# Side-chain changes in a minibinder against FliW

The target was the flagellar assembly factor FliW from Paenibacillus.

Target sequence: MTSTNDSVASNVMIHSSNYGDLHPEPHQIYEFVKGMIGFQAIAQYALMPYDDSVFYILHAVGEERSFILIPAEYVQNYSFPIDQDTVEALGVQTPEEVITMLVVNIINDAISVNLRAPVLFSPITQKGCQYIITDSNLPVRHFIQGRGE

Starting binder sequence: QASVFRFKSSDFDKDYTIEEYEEIAKDLAELMKTDPKKFAYLAMRYTMLIRRALFRVRVSGGGSAAAIAAAAELKRLLRILRDLFRALFAQSR

Co-folded model of the target and the binder:
């Protein structure tokens, strides 16, 4: 995006105490139709891959709030229905327009993910939201062990 | 109401070879010209799959010459997809 960084969207810079200065590209910026749990007032996030790892950074534009995410397809046997209100809020027509990610928590050397509240993104509409799965026994803290899991 | 608006992680269990990923990247370059919205979704999805493949090569490859070469090719494909995204969004002012 260096050649087009002069547009309004391309001038976004994020000053992160955790990650330094971040320069999200326009296609990495999402409007959240509902904010993240606990941070509902934050309307814009940048979703950026972290180096060559499997992790992504979801960082608020203009605030010091961030999350570590991984694609939900990395978790085996994980499935949930997406309700119609959320489909409409994201402005999508088919499931093949929705990217699903999971919030990562790192506790000591253990990596866990929140399976009950995935984060949904539409690259087509540039909208996102955190979706709460209300009728499920899915754990908020699901541990992902190294490569034996 | 959508009978199939369901995320299933098993829909993404296929592992592609590097040659298959290269052909996918070529198809995506053409798709960007004809259906840029579908391109945005598929390119992001395949970027995620290639990043997973890169991770797997590093974890299981043990530093072999073959693993190093595979990782380099996967990184090259990631750069191709990044450049396609940049080109697409350069036109979306």
């Amino acid at each position: 995006m260096t050649s087009t960084n002069d547009s309004v969207a391309s001038n976004v810079m994020i000053h992160s105490s955790n990650y330094g200065d971040l320069h999200p590209e326009p296609h990495q910026i999402y409007e959240f139709v509902k904010g993240m749990i606990g941070f509902q007032a934050i309307a814009q996030y940048a979703l950026m891959p972290y180096d060559d790892s499997v992790f992504y950074i979801l960082h608020a534009v203009g605030e010091e709030r961030s999350f570590i995410l991984i694609p939900a397809e990395y978790v085996q046997n994980y499935s949930f229905p997406i309700d119609q209100d959320t489909v409409e809020a994201l402005g999508v027509q088919t499931p093949e327009e929705v990217i699903t990610m999971l919030v990562v928590n790192i506790i000591n050397d253990a990596i866990s993910v929140n399976l009950r509240a995935p984060v949904l993104f539409s690259p087509i509409t540039q909208k996102g939201c955190q979706y709460i799965i209300t009728d499920s026994n899915l754990p908020v803290r699901h541990f992902i062990q190294g490569r034996g899991e | 109401q959508a009978s199939v608006f369901r995320f299933k992680s098993s829909d993404f269990d296929k592992d592609y070879t590097i040659e298959e990923y290269e052909e996918i990247a070529k198809d995506l370059a053409e798709l960007m010209k004809t259906d840029p919205k579908k391109f945005a979704y598929l390119a992001m999805r395949y970027t995620m799959l290639i990043r997973r493949a890169l991770f797997r090569v590093r974890v299981s490859g043990g530093g072999s010459a073959a693993a190093i070469a595979a990782a380099a090719e996967l990184k090259r494909l990631l750069r191709i997809l990044r450049d396609l995204f940049r080109a697409l969004f350069a036109q979306s002012r």

All structures and binding outcomes here were computed, not measured.

## Ser9 to Leu, Lys37 to Arg, Arg82 to Tyr

In the starting binder, Ser9 hydrogen-bonded to the backbone of target Val75, Asn77 and Tyr78, Lys37 lay against target Ile124, and Arg82 grazed target Glu25. Relative to that design, the triple variant was predicted to bind about the same, and it was not kept.

Leu9 had no lasting contact, but Arg37 formed a salt bridge with target Glu97, and Tyr82 met target Glu25 and His27. Gains and losses may have cancelled.

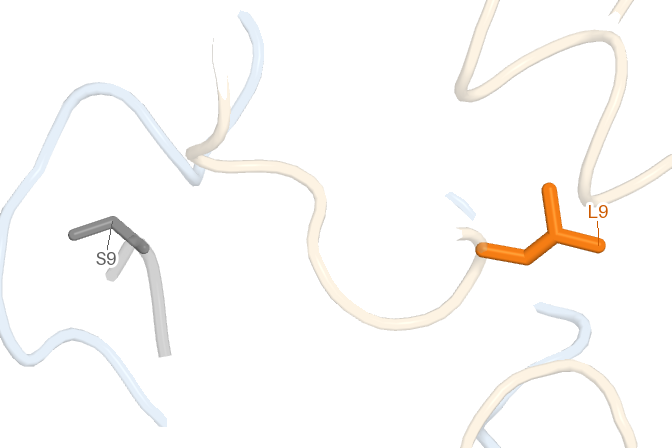
Ser9 to Leu, with the old side chain (gray) overlaid on the new (orange) and no target residue (otherwise blue) near enough to draw. Here and below, any dashes link polar atoms that lie close in one sampled model; a bond that most other predictions lack is treated as absent in the text.

## Lys8 to Asn, Met48 to Tyr

Binder Lys8 had only slight contact, whereas Met48 sat among target Tyr56, Pro71, Ile99 and Met101. For this variant, the predicted strength of binding shrank.

Both new residues kept the same partners, so the contacts did not explain the loss. A bulky ring may suit this hydrophobic patch poorly, though its effect was not isolated.

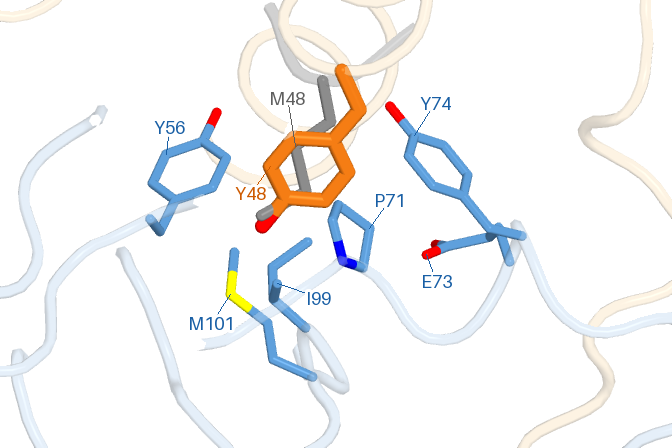
Met48 to Tyr among target Tyr56, Pro71, Ile99 and Met101.

## Arg45 to Lys

The binder's Arg45 rested on target Ile99. With lysine there, the binder ended up binding about as well as before in the prediction.

Lys45 kept that contact and paired with target Glu73, suggesting that either long, positive side chain could serve.

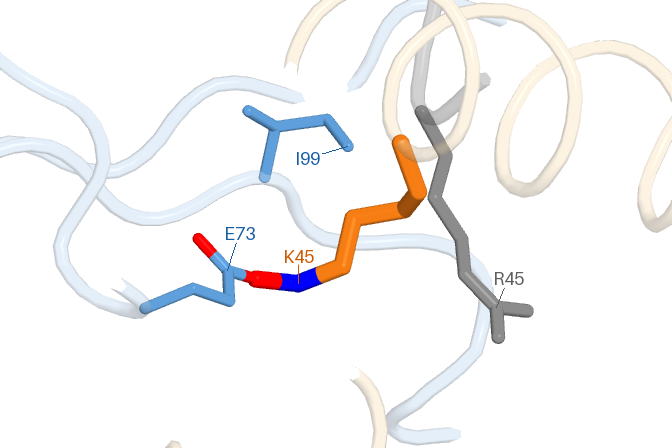
Arg45 to Lys beside target Glu73 and Ile99.

## Arg6 to Thr, Tyr41 to Val

Binder Arg6 hydrogen-bonded to target Ser79 and touched Phe80, while binder Tyr41 lay along target Glu96 through Ile99. Together, these changes within the binding region favored modelled binding, and the variant became the working design.

Thr6 made little contact, but its neighbors Val4 and Lys8 engaged the target. Val41 met target Glu97, Pro123 and Ile124. Smaller side chains may have let the binder settle more closely.

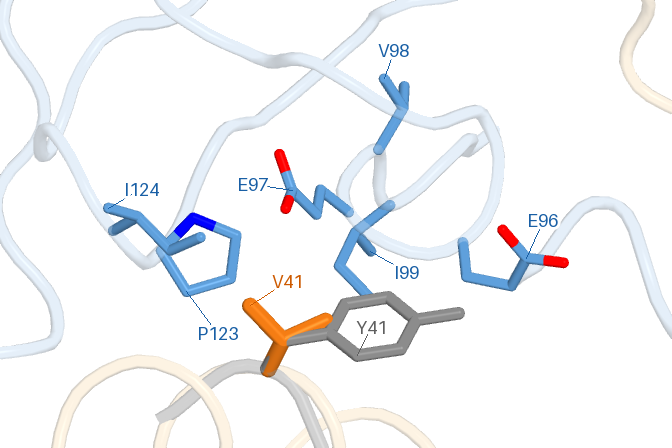
Tyr41 to Val with target Glu96 through Ile99, Pro123 and Ile124.

## Arg45 to Lys, Arg93 to Ile

Binder Arg45 now paired with target Glu73 and hydrogen-bonded to the target backbone at Glu96 and Val98. The binder's terminal Arg93 had no stable partner. Predicted binding by the variant resembled that of the working design, which was retained.

Lys45 held only target Glu96 and Ile99, and Ile93 stayed free. Arginine's extra bonds apparently added little.

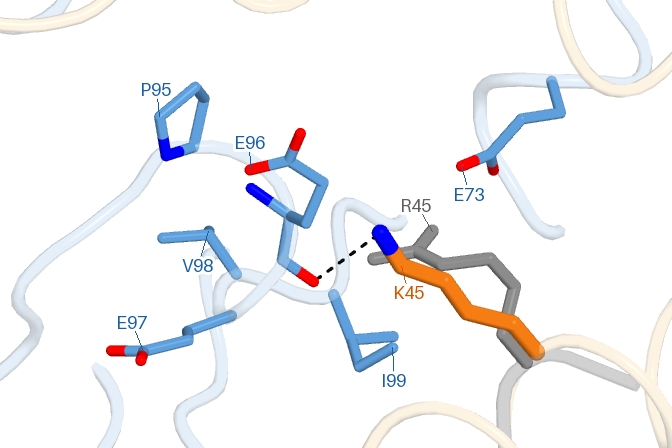
Arg45 to Lys near target Glu73 and Pro95 through Ile99.

## Val4 to Met, Lys8 to Met, Met48 to Glu

Binder Val4 touched target Gln84 and Val87, Lys8 touched target Ser79, and Met48 covered the hydrophobic patch. Relative to the working design, the variant was expected to bind worse.

Met4 shifted to target Asp83, and Met8 made little contact. Glu48 lost target Tyr56 and Ile99 and lay near target Glu73. Poorer packing and repulsion between the acids plausibly contributed.

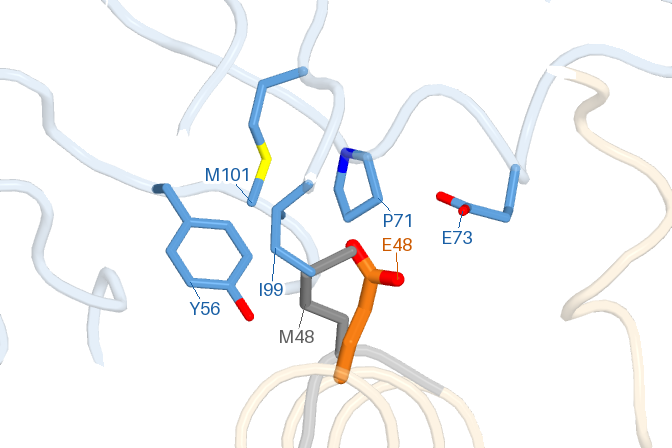
Met48 to Glu among target Tyr56, Pro71, Glu73, Ile99 and Met101.

## Phe7 to Tyr

On the binder's strand, Phe7 nestled against target Ala72, Tyr78, Phe80 and Thr100. For the tyrosine variant, the computed strength of binding grew, and the change was carried forward.

Tyr7 preserved the ring contacts and added a hydrogen bond to the backbone of target Glu73. Its hydroxyl probably satisfied a polar group at the pocket's edge without sacrificing packing.

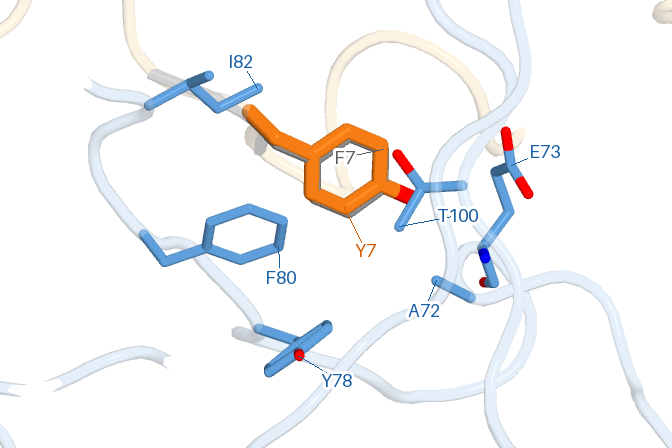
Phe7 to Tyr among target Ala72, Glu73, Tyr78, Phe80, Ile82 and Thr100.

## Lys37 to Val, Met44 to Phe, Arg52 to Lys

These three residues of the binder's second helix touched target Ile124, Ile99 and Tyr74, respectively. Once they were changed, the binder ended up with weaker predicted binding.

All three contacts survived, and Phe44 also reached target Leu47, Met101 and Pro123, while binder Val41 lost that proline. The rigid ring may have disturbed the helix's seating, although no single change could be blamed.

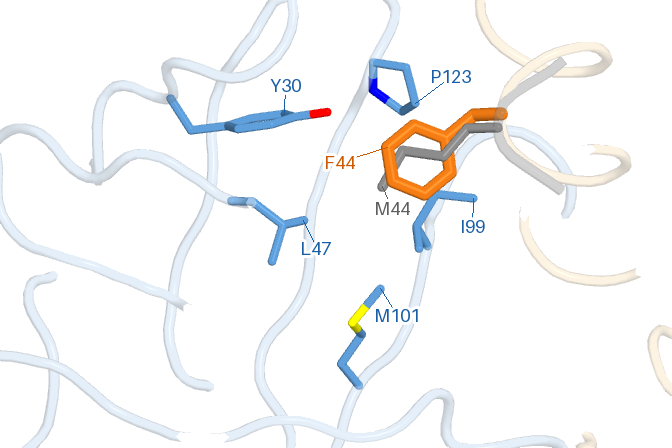
Met44 to Phe among target Tyr30, Leu47, Ile99, Met101 and Pro123.

## Leu54 to Phe

Binder Leu54 leaned on target Asp52. Phenylalanine at this point in the binding region had a neutral influence on predicted binding and was not adopted.

Phe54 touched the same aspartate, which presumably offered a larger hydrophobic group little to gain.

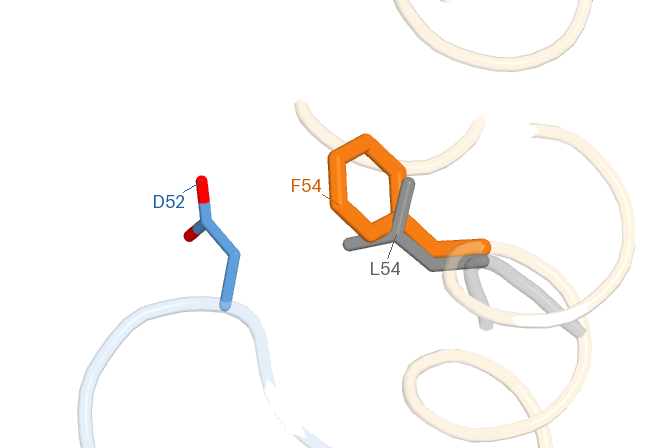
Leu54 to Phe beside target Asp52.

## Arg86 to Gln

On the binder's third helix, Arg86 formed a salt bridge with target Glu25. Modelled binding by the glutamine variant resembled that of the working design, so arginine stayed.

Gln86 hydrogen-bonded to the same glutamate, suggesting that a neutral polar partner sufficed.

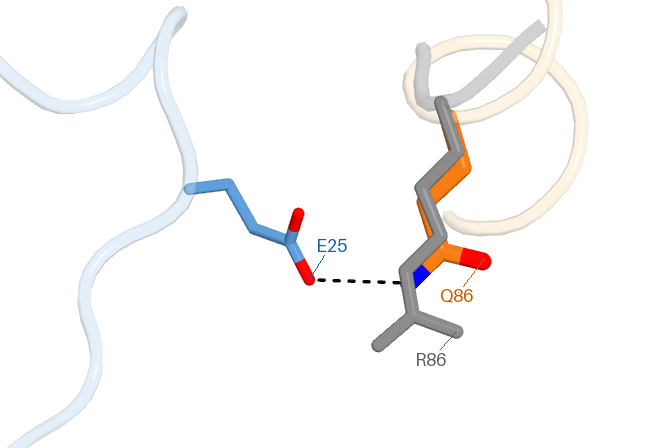
Arg86 to Gln beside target Glu25.

## Phe5 to Leu, Arg45 to Lys

Binder Phe5 occupied a pocket that included target Ile82, Val87, Val92, Pro95 and Val98, while Arg45 bonded to target Glu73, Glu96 and Val98. Relative to the working design, this pair of changes was predicted to weaken binding.

Leu5 kept its backbone hydrogen bond but no longer packed against target Ile82, Val92 or Val98, and Lys45 again shed polar contacts. Since lysine had been tolerated earlier, an underfilled pocket was the likelier cause.

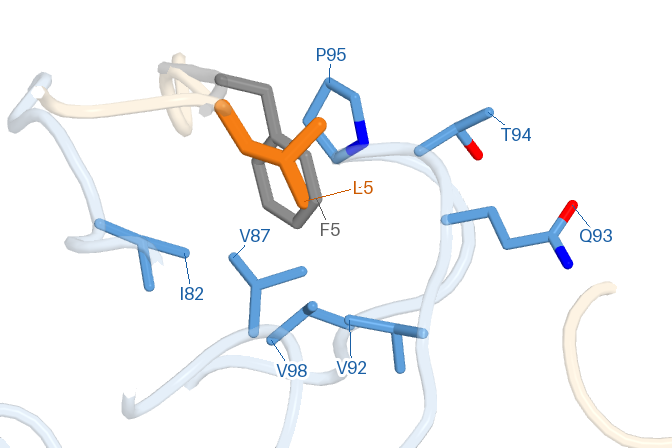
Phe5 to Leu among target Ile82, Val87, Val92, Pro95 and Val98.

## Val4 to Ser, Met48 to Ile, Phe85 to Gln

Binder Val4 contacted target Ile82, Gln84 and Val87; Met48 touched target Tyr56, Pro71 and Ile99; and Phe85 lay against target His27. For this variant, the predicted strength of binding grew, and all three changes entered the working design.

Ser4 moved to target Asp83, Ile48 exchanged target Ile99 for Met101, and Gln85 stayed on the histidine. Compact, branched isoleucine may have fitted the patch well, but the gain belonged to the combination.

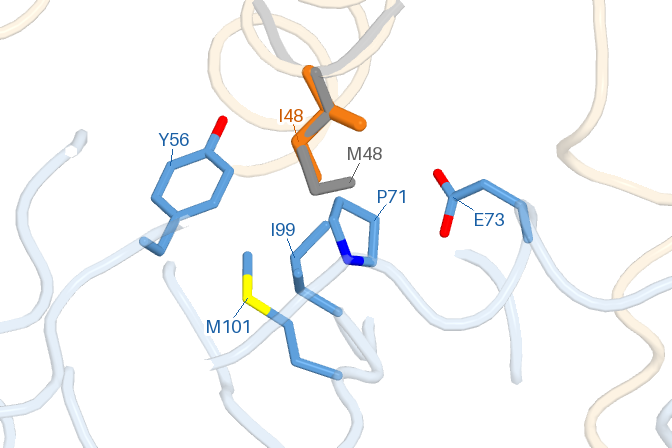
Met48 to Ile among target Tyr56, Pro71, Glu73, Ile99 and Met101.

## Asp11 to Gly, Thr47 to Asp

Binder Asp11 had no persistent partner, and Thr47 brushed target Tyr56. With both changed, the binder ended up with much the same expected affinity, and neither change was kept.

Asp47 hydrogen-bonded to that tyrosine, but binder Tyr7 lost its bond to target Glu73, possibly offsetting the gain.

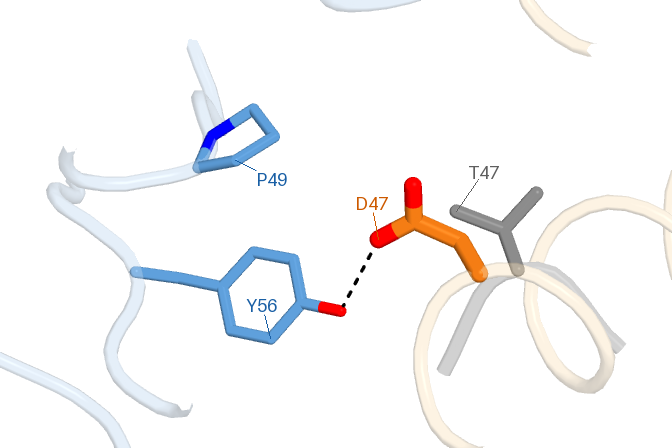
Thr47 to Asp near target Pro49 and Tyr56.

## Ser3 to Lys, Leu54 to Ile

Binder Ser3 skimmed target Gln84, and Leu54 rested on target Asp52. These changes within the binding region disfavored computed binding.

Lys3 stayed peripheral, while Ile54 lost the aspartate, as did binder Lys75. Binder Arg51 also lost its hydrogen bond to target Tyr56. A looser hold around this target loop may have been responsible.

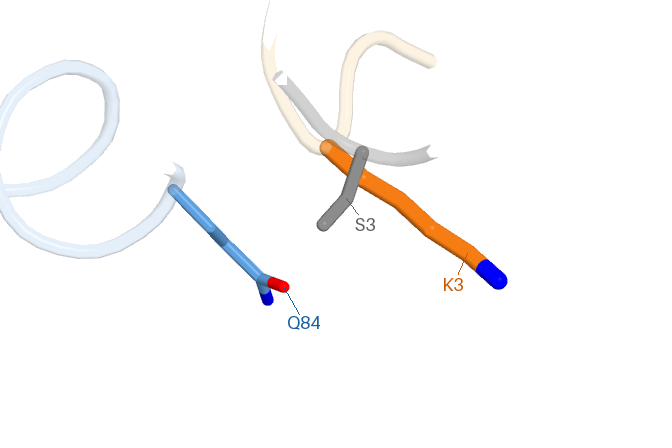
Ser3 to Lys near target Gln84.

## Phe5 to Tyr, Lys75 to Arg, Arg82 to Lys

Binder Phe5 filled its pocket, while Lys75 and Arg82 formed salt bridges with target Asp52 and Glu25, respectively. Predicted binding by the variant resembled that of the working design, which stood unchanged.

Both bridges persisted. Tyr5 gave up some hydrophobic packing but bonded to the backbone of target Gln93, perhaps an even trade.

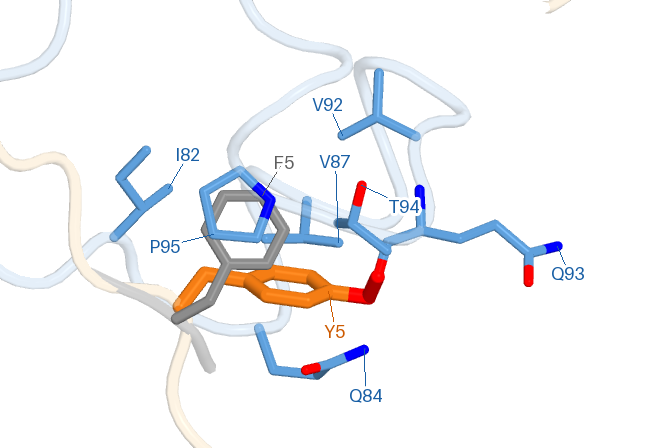
Phe5 to Tyr among target Ile82, Val87 and Val92 through Pro95.

## Thr47 to Asp, Leu54 to Ile

Binder Thr47 lay just within reach of target Tyr56, and Leu54 touched target Asp52. Relative to the working design, the variant was expected to bind similarly and was set aside.

Asp47 bonded to the tyrosine as binder Arg51 released it. Ile54 only grazed target Asp52, but binder Lys75 kept its salt bridge, which may explain why isoleucine was tolerated this time.

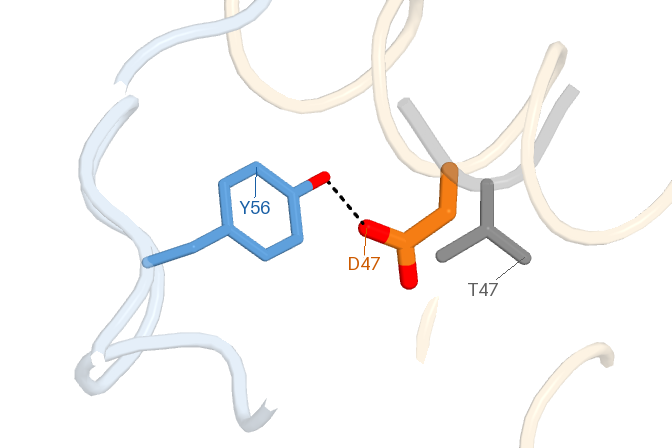
Thr47 to Asp beside target Tyr56.

## Ser3 to Lys, Asp11 to Gly, Ala40 to Leu

Binder Ser3 and Asp11 made little or no contact, while Ala40 touched target Pro123. For this variant, the modelled strength of binding persisted, and the changes were not adopted.

Leu40 found no further partner, and Lys3 and Gly11 made only glancing contacts. Lys3 alone therefore seemed unlikely to explain the earlier loss.

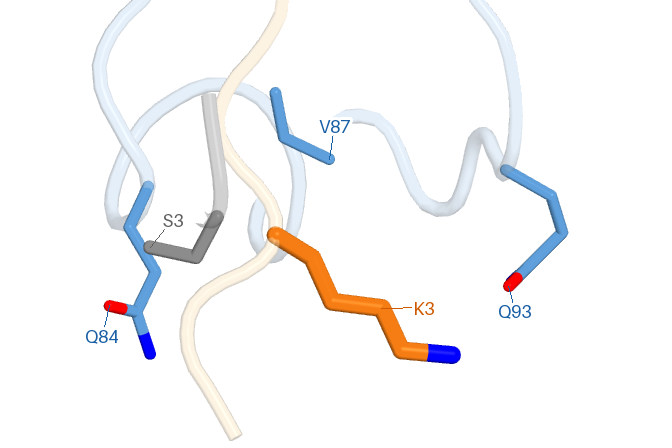
Ser3 to Lys near target Gln84, Val87 and Gln93.

## The resulting design and the preferences of FliW

The best design combined Val4 to Ser, Arg6 to Thr, Phe7 to Tyr, Tyr41 to Val, Met48 to Ile and Phe85 to Gln. It was predicted to bind far better than the starting binder, with a confidently modelled interface.

Final binder sequence: QASSFTYKSSDFDKDYTIEEYEEIAKDLAELMKTDPKKFAVLAMRYTILIRRALFRVRVSGGGSAAAIAAAAELKRLLRILRDLQRALFAQSR

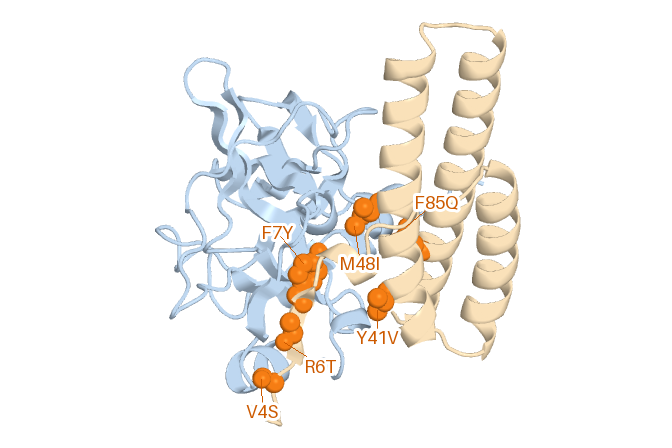
The final complex, with the target pale blue, the binder pale orange and the changed side chains as orange spheres.

The predictions favored a binder strand paired with the target backbone at Tyr78, Phe80 and Ile82, anchored by an aromatic ring at binder position 5 and tyrosine at 7. Tyr7 was the only improvement isolated as a single change. On the binder's second helix, they favored moderately sized hydrophobic residues, Val41, Met44 and Ile48, facing the target surface around Tyr56, Pro71, Ile99 and Ile124. Binder Arg51, Arg58 and Lys75 held the loop around target Asp52, while position 45 accepted either arginine or lysine and position 86 accepted a neutral amide.

The predictions disfavored variants with leucine at binder position 5, phenylalanine at 44, tyrosine or glutamate at 48, or a weakened grip on target Asp52, although each of these came with other changes.